The starting design is an antibody Fv, with a heavy chain (HC) and a light chain (LC), set against an acidic helix and loop of the iron donor protein CyaY from a Rickettsiales endosymbiont of Stachyamoeba lipophora.

Target: MQMNVIAKAKEEIEVLFDLIDAYDEYEVDLTQGILYIETDFGSYVINVHEVMQELWVSSPKTGAHHFKFDIIQQQWITAKNKELRELFTTELNIKF

Starting design: VH: EVQLVQSGAEVKKPGESLKISCKGSGYTLTYSSSGWVRQMPGKGLEWMGIIKLKSGSTRYSPSFQGQVTISADKSISTAYLQWSSLKASDTAMYYCARTNGEPKNFGFWGQGTLVTVSS VL: DIQMTQSPSSLSASVGDRVTITCRASQSVLFLLNWYQQKPGKAPKLLIYAADDLQSGVPSRFSGSGSGTDFTLTISSLQPEDFATYYCQQVRRGGWTFGQGTKVEVK

Here is the predicted structure of the unmutated complex.
């Protein structure tokens, strides 16, 4: 079975948008497949890199993160084994 | 404790403008959103839109986009709902509501403002 | 645009009955669903948020369950004060759409 990683990435961006928008302190905008999050400490930019088949996050706290989809764990993980949703739990203090 | 007090009932004619208010008190949260809900006589609840009090950012139900304006003055903890030109079909009860510090729920509600639009 | 359909539109019940009300979304709303109670002439009151979290001050006979598209509000033992209209509300995206309501009446 072939996994459609790009479709998975777009789905994850939609989930992030919906969950983060729920918090009154953040301002979120999803435009042309790019998720923008405005916070008191700076701006996040999240997009799908289609060639690399990755989810790319620019964090004002921790810089650039490149997530690949791990089929076994069904998670988005960096090369250093950082998990995508844990990044936002830690940096934005939100729950998934 | 937390109270949302809405402006009083209104009797208006078609074509007139109207701005109703919802003032919060006893509210200690740094961030909150204020929403408006319409209930037509004998009908259910209809979400009209919401405003984040920190940023002033608004979202509207597609049914109400361009029909009303939602605004706020956070310095006095007050949200507003405004029509530029009322129609008889705008006759309804209008509730304001606020988030309770948990994501995406209306934990606090005003008493309602009855708006009657008739000739 | 996400449509919410409640079932049933009304029901008759007696004090002590177990009451179940369902809510179906036209597409997934994750767990972002609330339940409200409204009595005639009164503002709505939040009962359940995030599908299954009980609002402070709400009696434990109220419970919520479900995720995605199918959700249930349960009243384990109906009390006289529970005769009211109940609304679900999705809050995932777009309009924060209410269901059409379920009226719980005395049998």
């Amino acid at each position: 079975m072939q996994m459609n990683v790009i479709a998975k990435a777009k789905e994850e961006i939609e989930v992030l948008f919906d969950l983060i928008d729920a918090y009154d302190e953040y301002e979120v905008d999803l435009t042309q497949g790019i998720l923008y999050i405005e916070t008191d400490f700076g701006s996040y930019v999240i997009n799908v890199h289609e060639v690399m088949q990755e989810l790319w996050v620019s964090s004002p706290k921790t810089g650039a993160h490149h997530f690949k989809f791990d089929i076994i764990q069904q998670q988005w993980i960096t090369a250093k084994n950082k998990e995508l949703r844990e990044l936002f739990t830690t940096e934005l203090n939100i729950k998934f | 404790e937390v109270q949302l007090v809405q402006s009083g009932a209104e009797v208006k004619k078609p074509g007139e403008s109207l701005k109703i208010s919802c003032k919060g008190s006893g509210y200690t949260l740094t961030y909150s959103s204020s929403g408006w809900v319409r209930q037509m006589p004998g009908k259910g609840l209809e979400w009209m839109g919401i405003i984040k009090l920190k940023s002033g950012s608004t979202r509207y139900s597609p049914s109400f986009q361009g029909q009303v304006t939602i605004s706020a003055d956070k310095s006095i903890s007050t949200a507003y709902l405004q029509w530029s030109s009322l129609k008889a079909s705008d006759t309804a009860m209008y509730y304001c509501a606020r988030t309770n510090g948990e994501p995406k729920n209306f934990g606090f509600w005003g008493q309602g403002t009855l708006v009657t639009v008739s000739s | 645009d996400i449509q919410m359909t409640q079932s049933p539109s009304s029901l008759s019940a007696s004090v002590g009955d177990r009451v179940t009300i369902t809510c179906r979304a036209s597409q997934s709303v994750l767990f972002l669903l609330n339940w409200y109670q409204q009595k005639p002439g009164k503002a709505p009151k939040l009962l359940i948020y995030a599908a299954d979290d009980l609002q402070s001050g709400v009696p434990s006979r109220f419970s919520g369950s479900g995720s995605g598209t199918d959700f249930t509000l349960t009243i384990s033992s109906l009390q006289p004060e529970d005769f009211a209209t109940y609304y679900c509300q999705q809050v995932r995206r777009g309009g924060w759409t209410f269901g059409q309501g379920t009226k719980v009446e005395v049998k």

Numbering runs sequentially along each chain, and residues without an HC or LC label belong to the target. The heavy chain covers the end of the helix and the loop beyond it: HC S33 and HC T99 hydrogen-bond to D24, while HC K52 and HC R59 form salt bridges with D21. Further back along the helix, LC F31 and LC L32 rest on L19, and LC R92 and LC R93 pair with D18.

All structures and effects here are computed predictions, unverified by experiment. Each mutant is compared with the reference, the best design up to that point.

## HC K104R

After HC K104R, how well does this antibody bind?

Result: Probably far better than before.

In CDR-H3, the lysine hydrogen-bonds to the backbone of D18 and packs against A22. Arginine keeps the packing but turns to D21, making both a salt bridge and a backbone hydrogen bond. Its broad guanidinium group can serve several acceptors at once, which likely suits this acidic helix end. HC K52 also gains a bond to the Y23 backbone. This mutant becomes the reference.

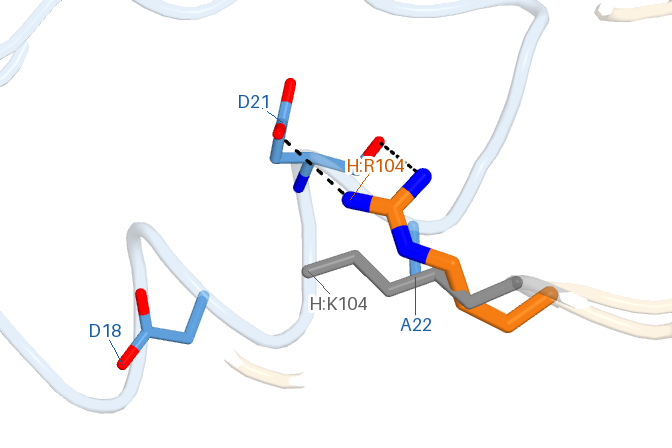
HC K104R beside D18, D21 and A22, with the old side chain gray, the new one orange and target residues blue. In every panel, a dashed line is a polar contact in that particular model; the discussion ignores those that don't recur across predictions.

## HC R104Q

I only have budget for mutants that improve binding. Does HC R104Q qualify?

Result: It doesn't; predicted binding goes down.

Glutamine stays against A22 and finds hydrogen bonds to its backbone and to D24. Being neutral, however, it cannot keep the D21 salt bridge, and HC K52 lets go of D21 too. The new bonds apparently fail to make up for the lost charge pairing, so arginine stays.

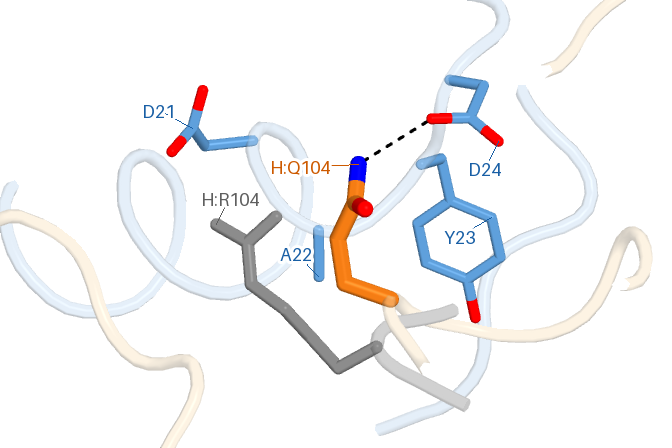
HC R104Q with D21, A22, Y23 and D24.

## HC T99R

Does the HC T99R mutant lose affinity for the target?

Result: Yes, the model predicts a loss.

This CDR-H3 threonine hydrogen-bonds to D24. Arginine makes a salt bridge there and reaches the A22 backbone, but other contacts disappear: HC Y31's bond to D40, LC L30's packing on L19 and LC D53's salt bridge with K95. The long side chain may shift the whole antibody. Threonine is kept.

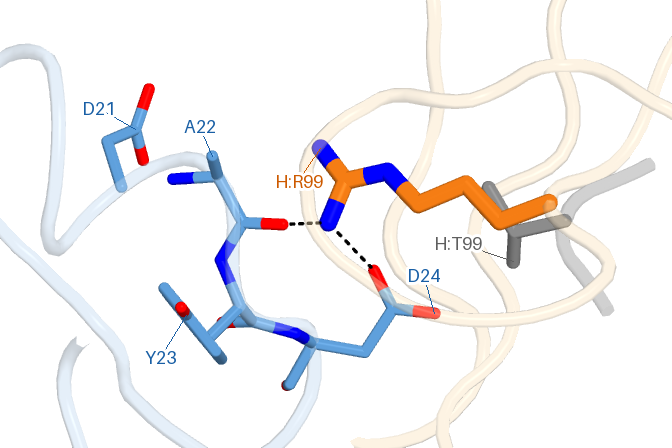
HC T99R with D21, A22, Y23 and D24.

## LC L32Y

Does LC L32Y leave affinity intact?

Result: No, predicted affinity drops.

Both side chains pack against L19 from CDR-L1. With tyrosine, though, LC L30 leaves L19, LC F31 leaves F96 and LC D53 loses K95. The larger ring probably crowds its neighbors off this patch, and leucine remains.

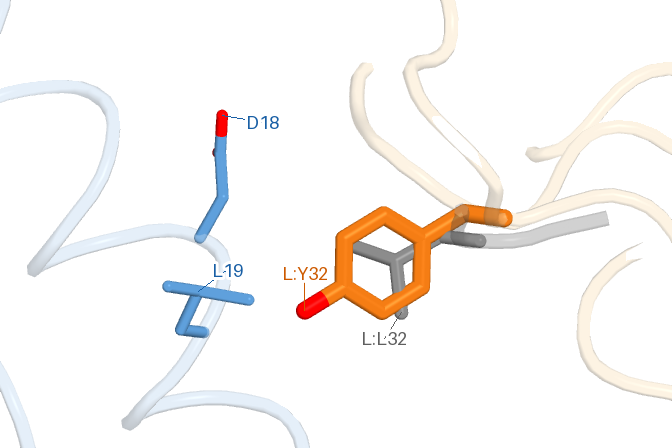
LC L32Y with D18 and L19.

## LC F31P

Does LC F31P hurt or help binding?

Result: Neither, by prediction.

The CDR-L1 phenylalanine lies against L19 and F96, whereas proline makes no lasting contact. The backbone bond from HC S33 to D24 also goes. The contacts don't explain why this costs so little, though the ring may have been contributing less than it appears to. The reference is unchanged.

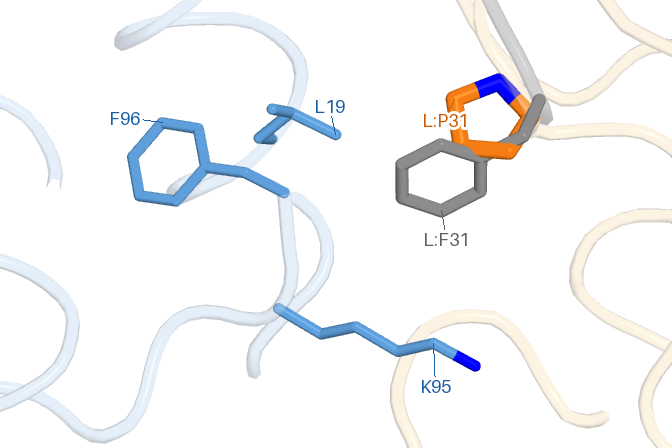
LC F31P with L19, K95 and F96.

## LC R93S

True or false: LC R93S would outperform the reference.

Result: False, the two are expected to tie.

In CDR-L3, the arginine forms salt bridges with E14 and D18, while serine only grazes D18. HC S33 again loses its backbone bond. These salt bridges may be worth little because water competes for the charges. The substitution is not adopted.

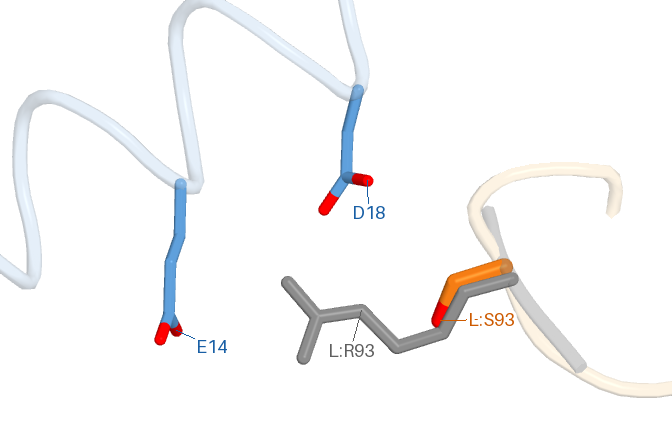
LC R93S with E14 and D18.

## HC S33I

After HC S33I, how well does the antibody bind?

Result: Probably less well than before.

This CDR-H1 serine hydrogen-bonds to D24 through both its side chain and its backbone. Isoleucine merely presses against D24, and HC K52 loses its bond to Y23. A bulky, branched hydrocarbon is plausibly an awkward neighbor for this carboxylate. Serine stays.

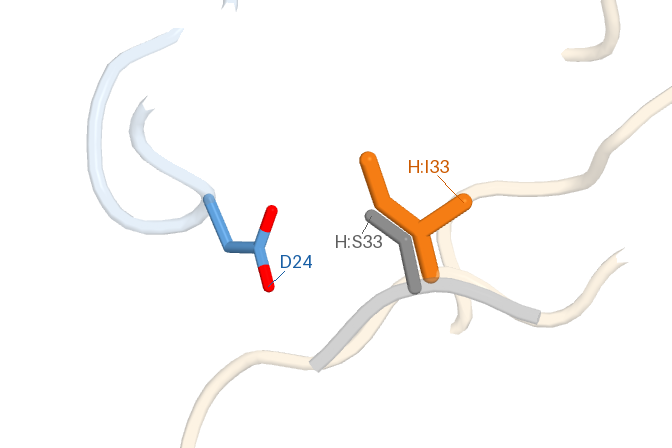
HC S33I with D24.

## HC E102G

Is HC E102G worth a place in a budget reserved for better binders?

Result: It is; computed binding goes up.

The CDR-H3 glutamate has no stable target contact, and glycine only brushes A22 and Y23. The larger changes lie elsewhere. LC A50 now packs against K95 and makes a backbone hydrogen bond with it, HC K52 trades D21 for E27, and HC S33 gives up its backbone bond. Removing a negative charge near an acidic surface may ease repulsion, or glycine may let the loop settle. This mutant is the new reference.

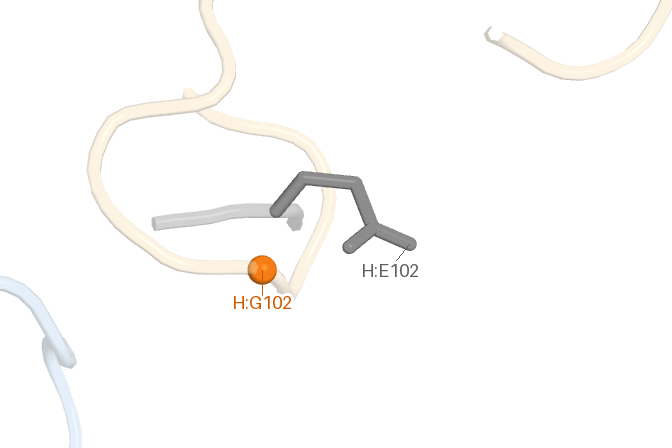
HC E102G, with no target residue close enough to be drawn.

## LC R93K

Does the LC R93K mutant lose affinity?

Result: No, modelled affinity is preserved.

Lysine keeps the positive charge, yet the arginine's salt bridge with D18 fades to a glancing contact. As with serine, the loss seems unimportant. The reference stands.

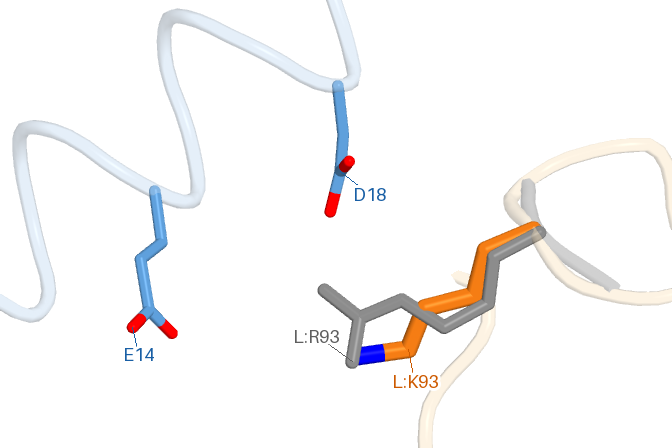
LC R93K with E14 and D18.

## LC F31I

Does affinity hold steady with LC F31I?

Result: No, it is predicted to increase.

Isoleucine packs against the same residues as phenylalanine now does: L19, K95 and F96. Meanwhile LC D53 adds packing against K95, and HC P103 against A22. A more compact hydrophobic group may fill this spot while letting the surfaces draw closer, which would also fit proline's earlier tie with the ring. The substitution joins the reference.

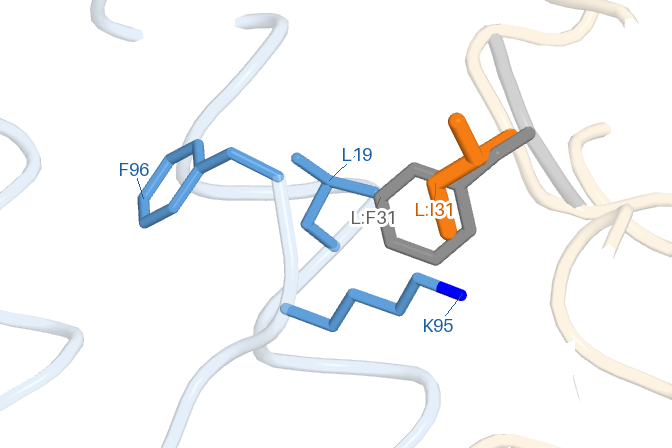
LC F31I with L19, K95 and F96.

## HC R59N

Is HC R59N a help or a hindrance to binding?

Result: Neither, according to the model.

The CDR-H2 arginine forms a salt bridge with D21, and the shorter, neutral asparagine loses touch with the target. HC K52 picks up a salt bridge to D21, which may compensate. Arginine is retained.

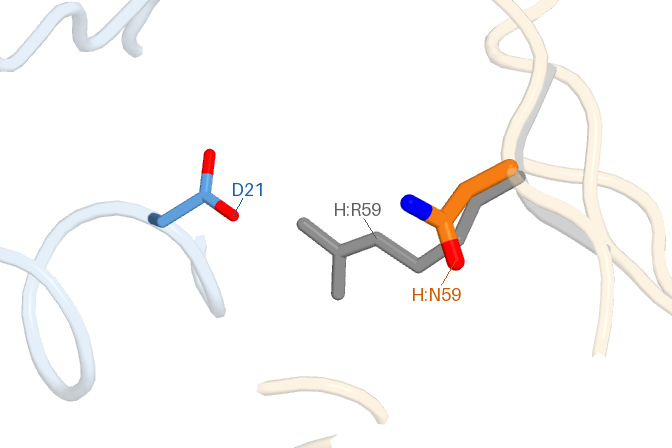
HC R59N with D21.

## LC R93E

True or false: LC R93E would bind better than the reference.

Result: False, the prediction is a tie.

Reversing the charge removes the salt bridges to E14 and D18 and puts a carboxylate near D18. That even this is tolerated suggests a forgiving, probably water-exposed position. The reference stays as it is.

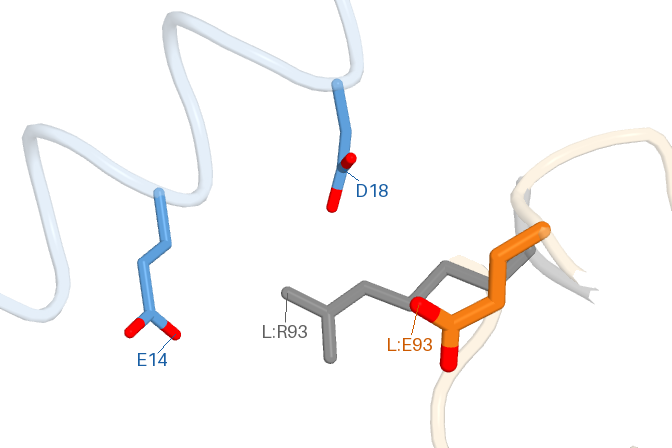
LC R93E with E14 and D18.

## LC R93G

How well does the antibody bind after LC R93G?

Result: Probably about as well as before.

Glycine gives up both salt bridges and has no persistent contact of its own. Like the other substitutions here, it implies that the side chain adds little, and it is not carried forward.

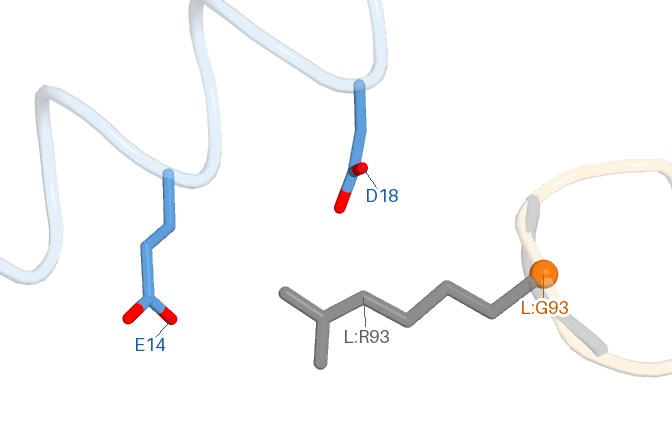
LC R93G with E14 and D18.

## HC S33P

If I can only pay for improved binding, does HC S33P qualify?

Result: It doesn't; predicted binding is flat.

Proline replaces serine's hydrogen bond to D24 with packing, and HC Y31 loses its contacts with D24, E25 and D40. The bond is evidently dispensable in this reference. Isoleucine's penalty may therefore have come from its shape, though it was tested in an earlier design. Serine remains.

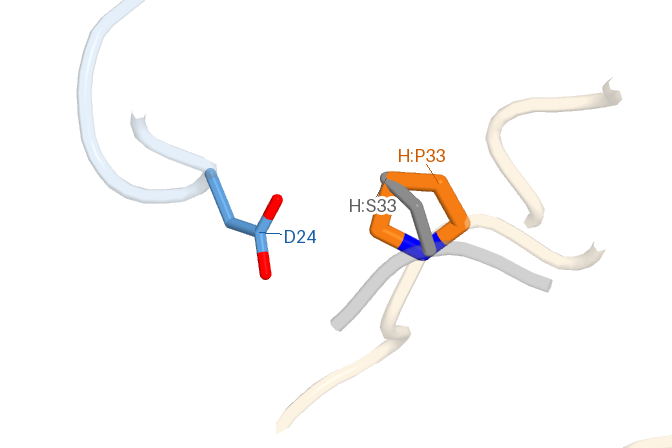
HC S33P with D24.

## HC S33N

Does HC S33N cost the antibody affinity?

Result: No, affinity is expected to hold.

Asparagine, another small polar residue, preserves the hydrogen bond to D24, while HC K52 loses its bond to the Y26 backbone. With no gain, the reference keeps serine.

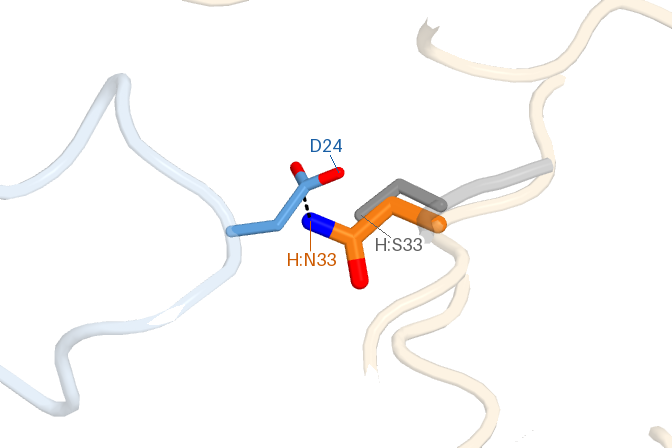
HC S33N with D24.

## What this target wants

The best design carries HC K104R, HC E102G and LC F31I, and is predicted to bind far better than the start, with a confidently modelled interface.

Final design: VH: EVQLVQSGAEVKKPGESLKISCKGSGYTLTYSSSGWVRQMPGKGLEWMGIIKLKSGSTRYSPSFQGQVTISADKSISTAYLQWSSLKASDTAMYYCARTNGGPRNFGFWGQGTLVTVSS VL: DIQMTQSPSSLSASVGDRVTITCRASQSVLILLNWYQQKPGKAPKLLIYAADDLQSGVPSRFSGSGSGTDFTLTISSLQPEDFATYYCQQVRRGGWTFGQGTKVEVK

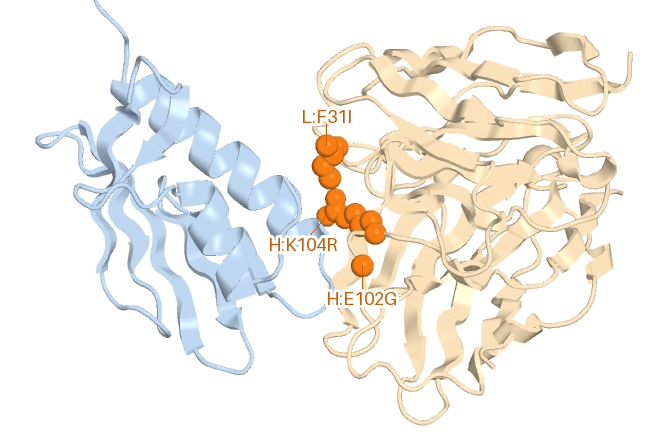
The whole final complex, with the target pale blue, the antibody pale orange and side chains that differ from the start as orange spheres.

The predictions favor arginine at HC 104, pairing with D21 and resting on A22, and glycine over glutamate at HC 102. Around D24 they favor compact residues: threonine at HC 99, and serine, asparagine or proline at HC 33. On the patch formed by L19, K95 and F96 they favor aliphatic side chains, isoleucine at LC 31 and leucine at LC 32, with LC D52 and LC D53 supplying salt bridges to K95.

The changes to avoid are glutamine at HC 104 and added bulk at HC 99, HC 33 or LC 32. Acidic as this surface is, not every salt bridge matters: those from LC R93 and HC R59 can each go with little predicted effect.